The target is phosphopantetheine adenylyltransferase from Lentisphaerota.

Target sequence: MKTVLYPGSFDPFTNGHRDLVARAGLLFDQVIVAVAVNSEKSPMFTLEERKELIEKSCADLPHVKVVAFRGLVVDAIEKYNAQAVLRGLRAFSDFEYELQMALMNRSLRRECETIFMMPTLENSYVASRLVKEVAALKGNYRQYVPEVVAEAIEAKLAERRGGND

Starting minibinder sequence: HSKRDGLMEVKVVTLKLSNGKLVKHAIIRLERDGYTMILVIKLMKDGVDLLEEILDYFKEYYNEEGVKKLEKVIEEAKKQ

All structures and binding effects described here are computed predictions, not laboratory measurements.

What does Tyr35Glu, in the binder's third strand, do to the starting design? Predicted affinity stays about the same, so the start remains the baseline, the best design so far. Tyrosine rests against target Leu99 and Arg106, whereas glutamate meets target Leu103, and binder Leu17 picks up target Thr120. The aromatic ring appears dispensable.

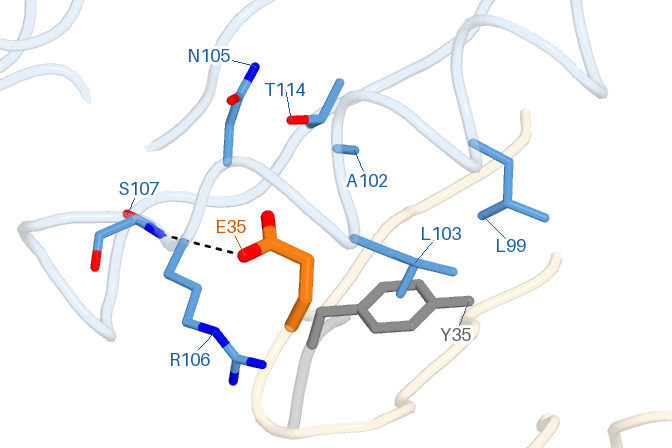
Tyr35Glu is shown with the old side chain in gray, the new one in orange, and target residues including Leu99, Leu103 and Arg106 in blue. The close-ups each come from a single predicted structure, whose polar contacts are dashed; the description keeps to bonds found in a majority of the models.

How does Arg29Asn + Tyr57Glu, in the second strand and first helix, compare? It scores about level with the baseline and is not kept. Arg29 had formed a salt bridge with target Glu113, and Tyr57 had covered target Phe92, Phe95 and Leu99. The variant cannot be placed reliably, so contacts do not explain the tie.

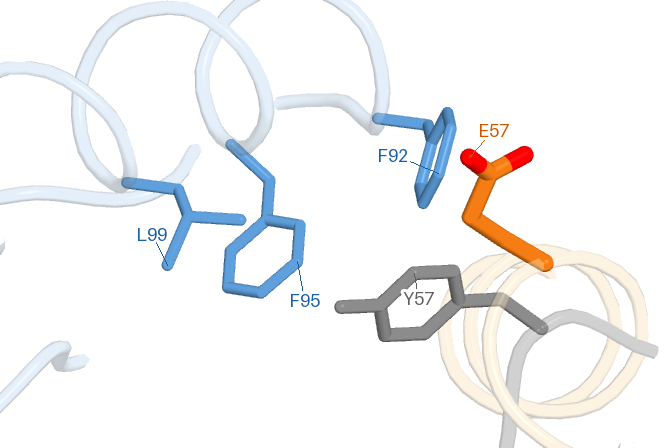
Tyr57Glu is shown with target Phe92, Phe95 and Leu99.

What follows from Asp33Glu + Met37Val, in a loop and the third strand? Expected affinity hardly moves, and the baseline stands. Asp33 only grazes target Arg106, while Met37 lies against target Phe95, Leu99 and Phe116. Valine is shorter than methionine, but this variant's position is too uncertain to show what it reaches.

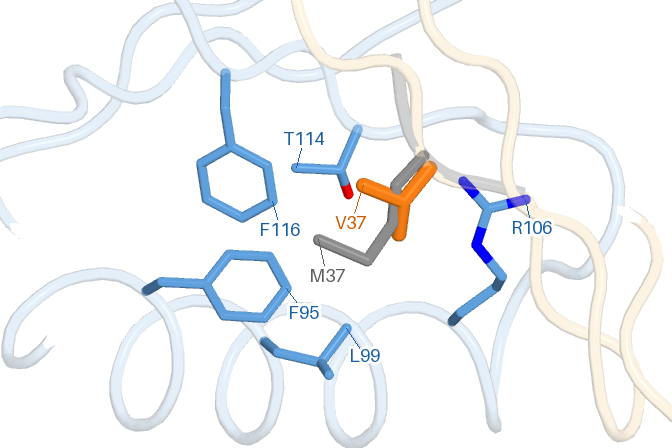
Met37Val appears with target Phe95, Leu99 and Phe116.

What about Ile38Phe, one step along that strand? Predicted stability is essentially unchanged, and the edit is set aside. Both residues touch target Ile115 and make backbone hydrogen bonds with target Thr114 and Phe116, pairing strand with strand. Phenylalanine adds contact with target Glu113, which loses its salt bridge to binder Arg29, so gain and loss may cancel.

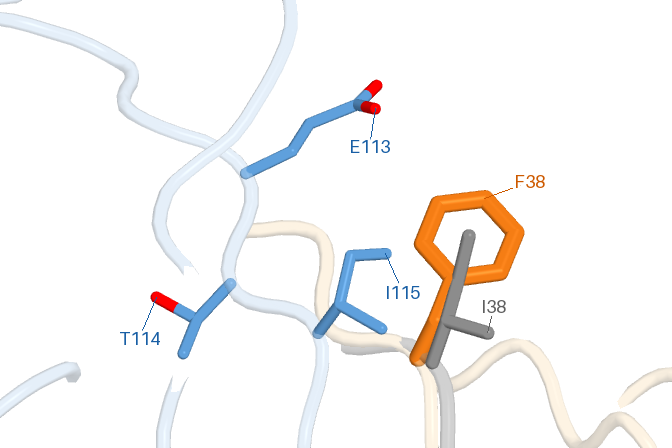
Ile38Phe is drawn beside target Glu113, Thr114 and Ile115.

Where does Asp33Lys + Glu53Asp rank? It roughly ties with the baseline, which stays. The original residues sit at the fringe, Asp33 brushing target Arg106 and Glu53, on the first helix, brushing target Phe92. Such light contacts may matter little, though no dependable arrangement emerges for the variant.

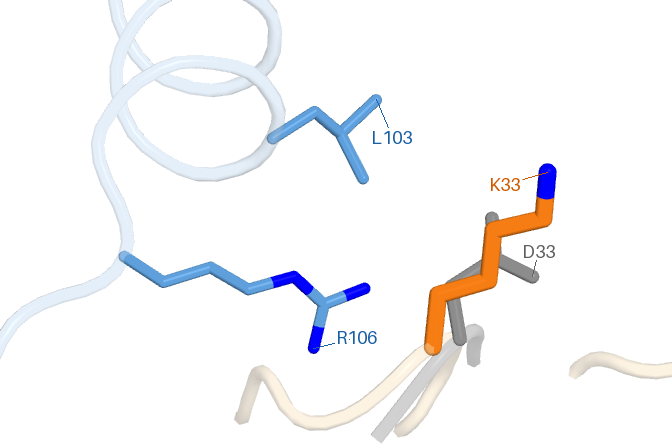
Asp33Lys is shown near target Leu103 and Arg106.

And if the pair is Asp33Lys + Asp46Trp? Predicted affinity falls, and both edits are dropped. Asp46, on the first helix, had leaned on target Met118, and the new contacts are uncertain. Since Lys33 also appeared in the preceding tie, suspicion falls on the bulky tryptophan, although it is not tested alone.

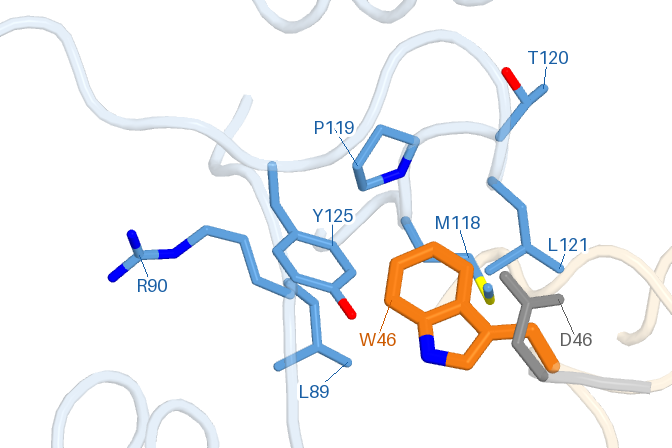
Asp46Trp appears among target Leu89, Met118, Pro119 and Leu121.

What happens with His25Phe + Met37Asp, on the second and third strands? The score is about the same, leaving the baseline in place, but the binder docks differently. His25 had skimmed target Arg23, whereas Phe25 meets target Leu103. Residue 37 leaves target Phe95, Leu99 and Phe116 for a salt bridge with Arg23 and contact with Met117. Similar scores can thus conceal different interfaces.

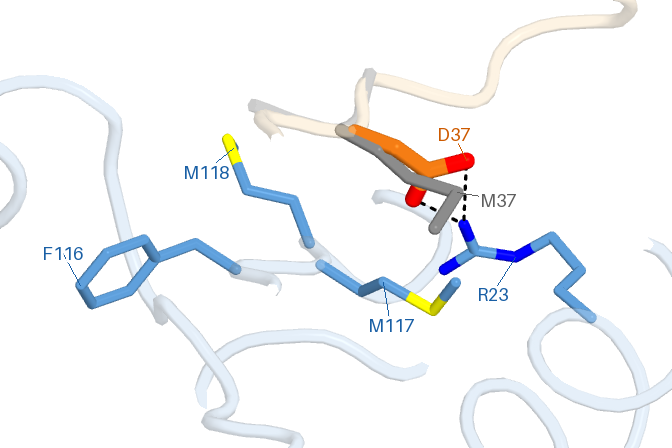
Met37Asp is shown with target Arg23, Phe116, Met117 and Met118, with the old binder laid onto the new pose.

How does Ile27Val + Met37Tyr fare? It makes no clear difference to expected affinity and is not retained. Ile27, on the second strand, had no consistent target partner. Tyrosine could in principle suit the hydrophobic patch under Met37, but the model settles on no trustworthy placement that would confirm this.

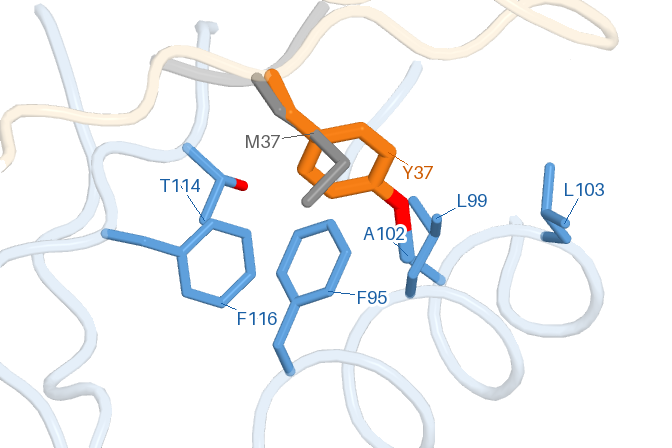
Met37Tyr is drawn with target Phe95, Leu99 and Phe116.

What does Asp33Glu do on its own? It is predicted to stabilize the complex and becomes the baseline. The loop residue keeps its charge and grows by one carbon, trading a faint touch on target Arg106 for one on Leu103, while binder Leu50 gains target Met118. These small shifts do not clearly explain the gain. The earlier tie suggests that Met37Val masked it.

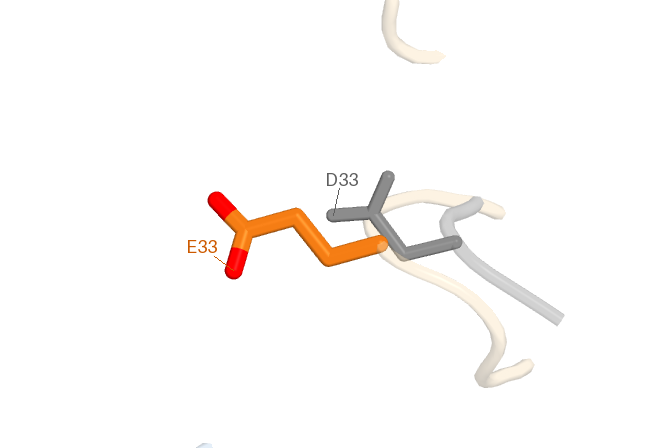
Asp33Glu is shown with no target residue close enough to be drawn.

With Glu33 in place, what comes of Thr36Gln + Ile54Trp? The pair is inferior by the score and is discarded. Thr36, on the third strand, had only just reached target Thr114, while Ile54, on the first helix, sat against target Phe92 and Phe95. Larger side chains may crowd the interface, but the variant's geometry is unresolved.

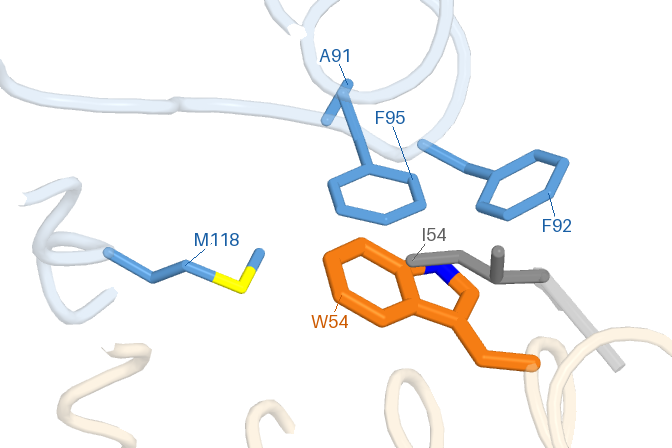
Ile54Trp appears with target Ala91, Phe92, Phe95 and Met118.

What is the effect of Thr36Trp + Met37Trp? It is expected to reduce affinity, so the baseline holds. Two large rings replace a threonine near target Thr114 and a flexible methionine on target Leu99 and Phe116. They may hinder strand pairing, although without a credible docked structure this remains an inference.

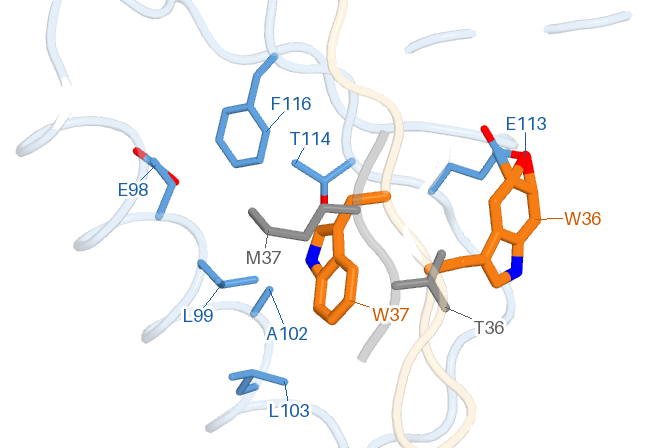
Thr36Trp + Met37Trp is shown with target Leu99, Glu113, Thr114 and Phe116.

How does the third strand take Lys42Pro? Predicted affinity rises, and the edit joins the baseline. Lysine had touched target Met118 and hydrogen bonded to the backbone of Pro119, whereas proline nestles against target Met118 and Thr120. Binder Glu33 gains a backbone hydrogen bond to target Arg106, while binder Asp46 loosens from Met118. Proline's compact, rigid ring may suit this target loop.

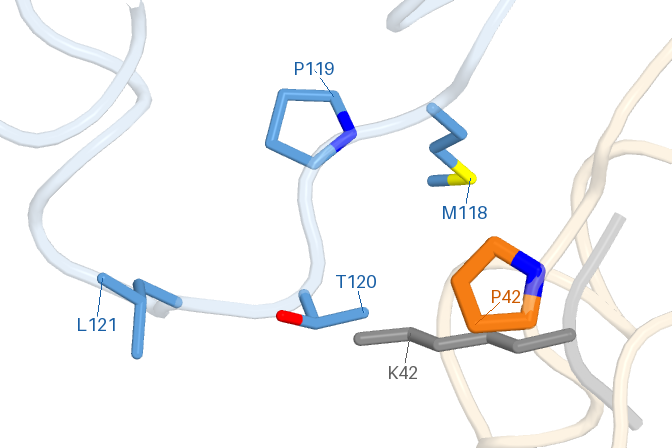
Lys42Pro is drawn beside target Met118, Pro119, Thr120 and Leu121.

What does Met37Glu + Tyr57Arg bring? It is predicted to destabilize the complex greatly and is rejected. Both positions lose target Phe95 and Leu99. Glu37 keeps only target Phe116, while Arg57 meets target Phe92 and forms a salt bridge with Glu96. Binder Tyr35 also loses Leu99, and binder Glu33 loses its hydrogen bond. Replacing hydrophobic cover with charges probably costs more than the bridge repays, though neither edit is isolated.

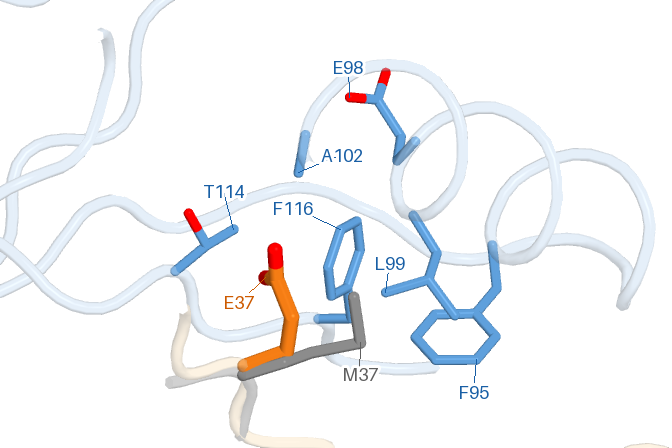
Met37Glu appears with target Phe95, Glu98, Leu99 and Phe116.

Does Asp46Leu shift the ranking? It leaves predicted affinity about where it was and is not carried forward. Aspartate had minimal contact with target Met118, whereas leucine reaches target Leu121, and binder Glu53 and Tyr57 gain target Phe92. Added contacts do not necessarily improve a design.

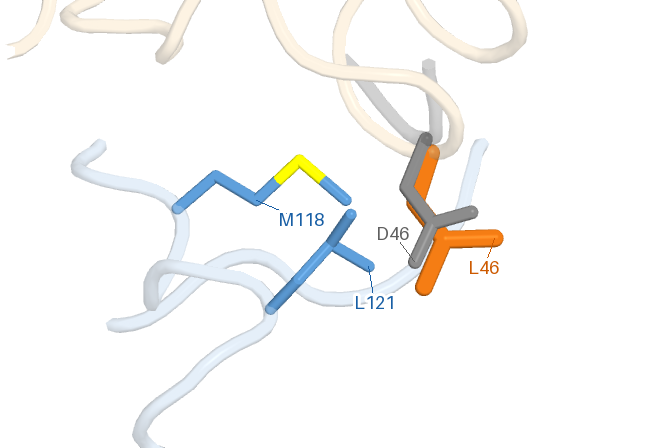
Asp46Leu is shown beside target Met118 and Leu121.

What does Met37Thr do alone? This round is neutral by the score, and methionine stays. Threonine keeps target Phe116 but gives up Phe95 and Leu99, while binder Tyr35 gains a hydrogen bond to target Thr114 and binder Glu53 meets target Phe92. Methionine's reach seems nonessential, perhaps because neighbors compensate.

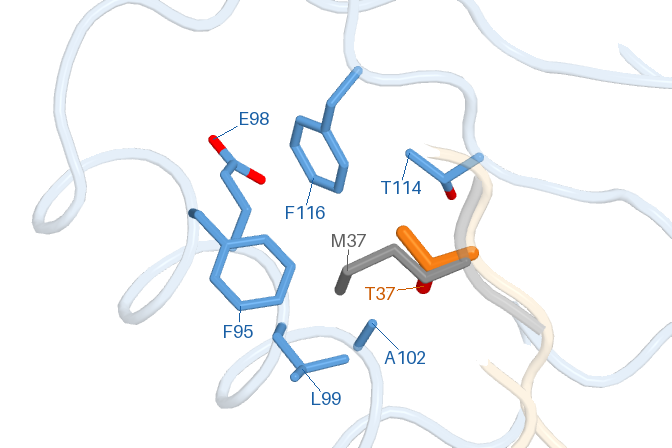
Met37Thr is drawn with target Phe95, Leu99, Thr114 and Phe116.

How does the complex respond to Arg29Ile + Pro42Arg? Predicted affinity falls sharply, and neither edit is kept. Ile29 cannot make the salt bridge to target Glu113. Arg42 hydrogen bonds to the backbone of target Met118 and Pro119 but brings its positive charge near target Arg23, and binder Leu17 loses Arg23 and Thr120. Repulsion is a plausible contributor, though the two edits' effects cannot be separated.

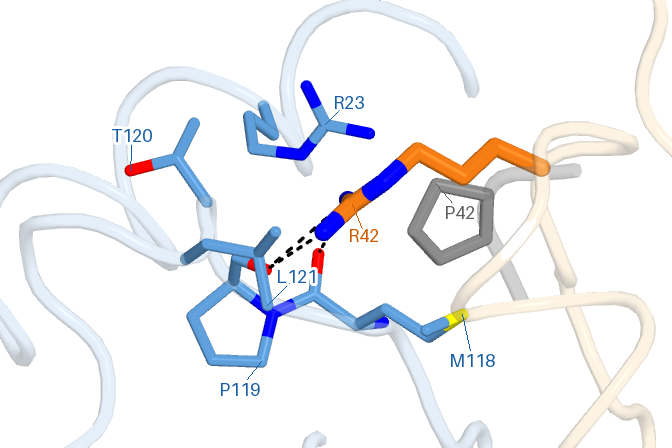
Pro42Arg appears with target Arg23, Met118, Pro119 and Thr120.

Where does Tyr35Ile + Ile38Thr land? It is superior by the score and becomes the baseline. Residue 35 exchanges target Leu99, Leu103 and Arg106 for Ala102. Thr38 preserves the strand pairing and the contact with target Ile115, and adds a hydrogen bond to target Glu113, which loses its bridge to binder Arg29. A hydroxyl suits that acidic neighbor, but either edit could supply the gain.

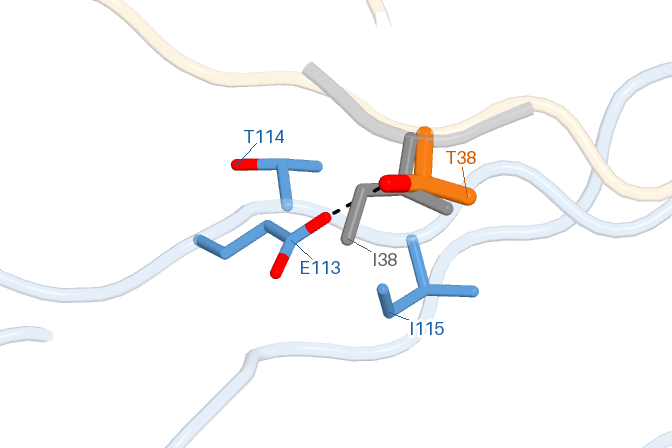
Ile38Thr is shown beside target Glu113, Thr114 and Ile115.

What results from Leu15His + Ile54Asn, in the first strand and first helix? The pair is expected to enhance affinity and is adopted. His15 keeps leucine's contact with target Leu26 and adds Arg23, while Asn54 touches target Phe92 as isoleucine did. Binder His25, Ile35 and Met44 gain target Leu26, Leu99 and Thr120, respectively, although binder Val40 and Leu50 shed some contacts. The benefit may come from this wider resettling and cannot be assigned to one edit.

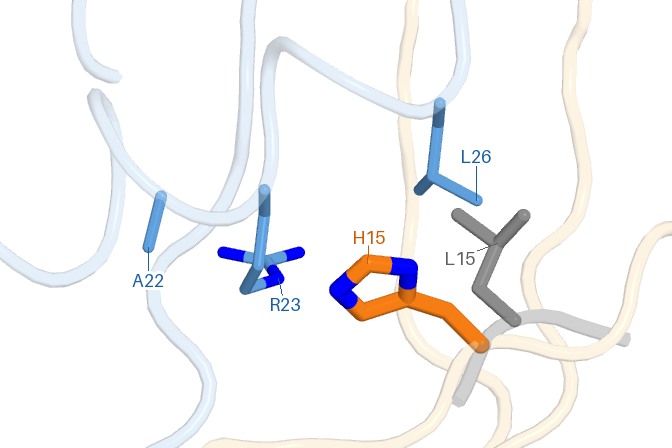
Leu15His is drawn with target Ala22, Arg23 and Leu26.

The best design overall therefore carries Leu15His + Asp33Glu + Tyr35Ile + Ile38Thr + Lys42Pro + Ile54Asn. It is far superior to the start by the score, and its interface is predicted with confidence.

Final sequence: HSKRDGLMEVKVVTHKLSNGKLVKHAIIRLEREGITMTLVIPLMKDGVDLLEENLDYFKEYYNEEGVKKLEKVIEEAKKQ

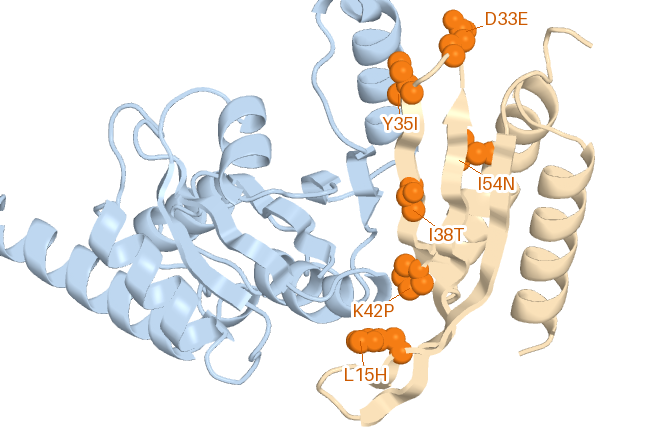
The whole final complex is shown with the target in pale blue, the binder in pale orange, and side chains that differ from the start as orange spheres.

What, then, does this target want from a binder? The predictions favor a strand whose residues 38 and 40 pair through their backbones with target Thr114, Phe116 and Met118. Beside it, binder Leu30, Met37, Leu39, Leu50, Tyr57 and Phe58 supply hydrophobic and aromatic cover for the patch formed by target Phe92, Phe95, Leu99 and Phe116. Small polar residues can fit here too, as Thr37 and Asn54 suggest.

Around that core, the predictions favor proline at binder position 42, against target Met118 and Thr120, and glutamate at 33, which ends up in a salt bridge with target Arg106. Each is supported by a single edit. Isoleucine at 35, threonine at 38 near target Glu113, histidine at 15 near target Arg23, and asparagine at 54 are supported only as parts of pairs.

The predictions disfavor charging binder positions 37 and 57 together, and placing arginine at 42 while removing it from 29. Tryptophan at 36, 37, 46 or 54 also deserves caution, since every pair containing one lowers predicted affinity.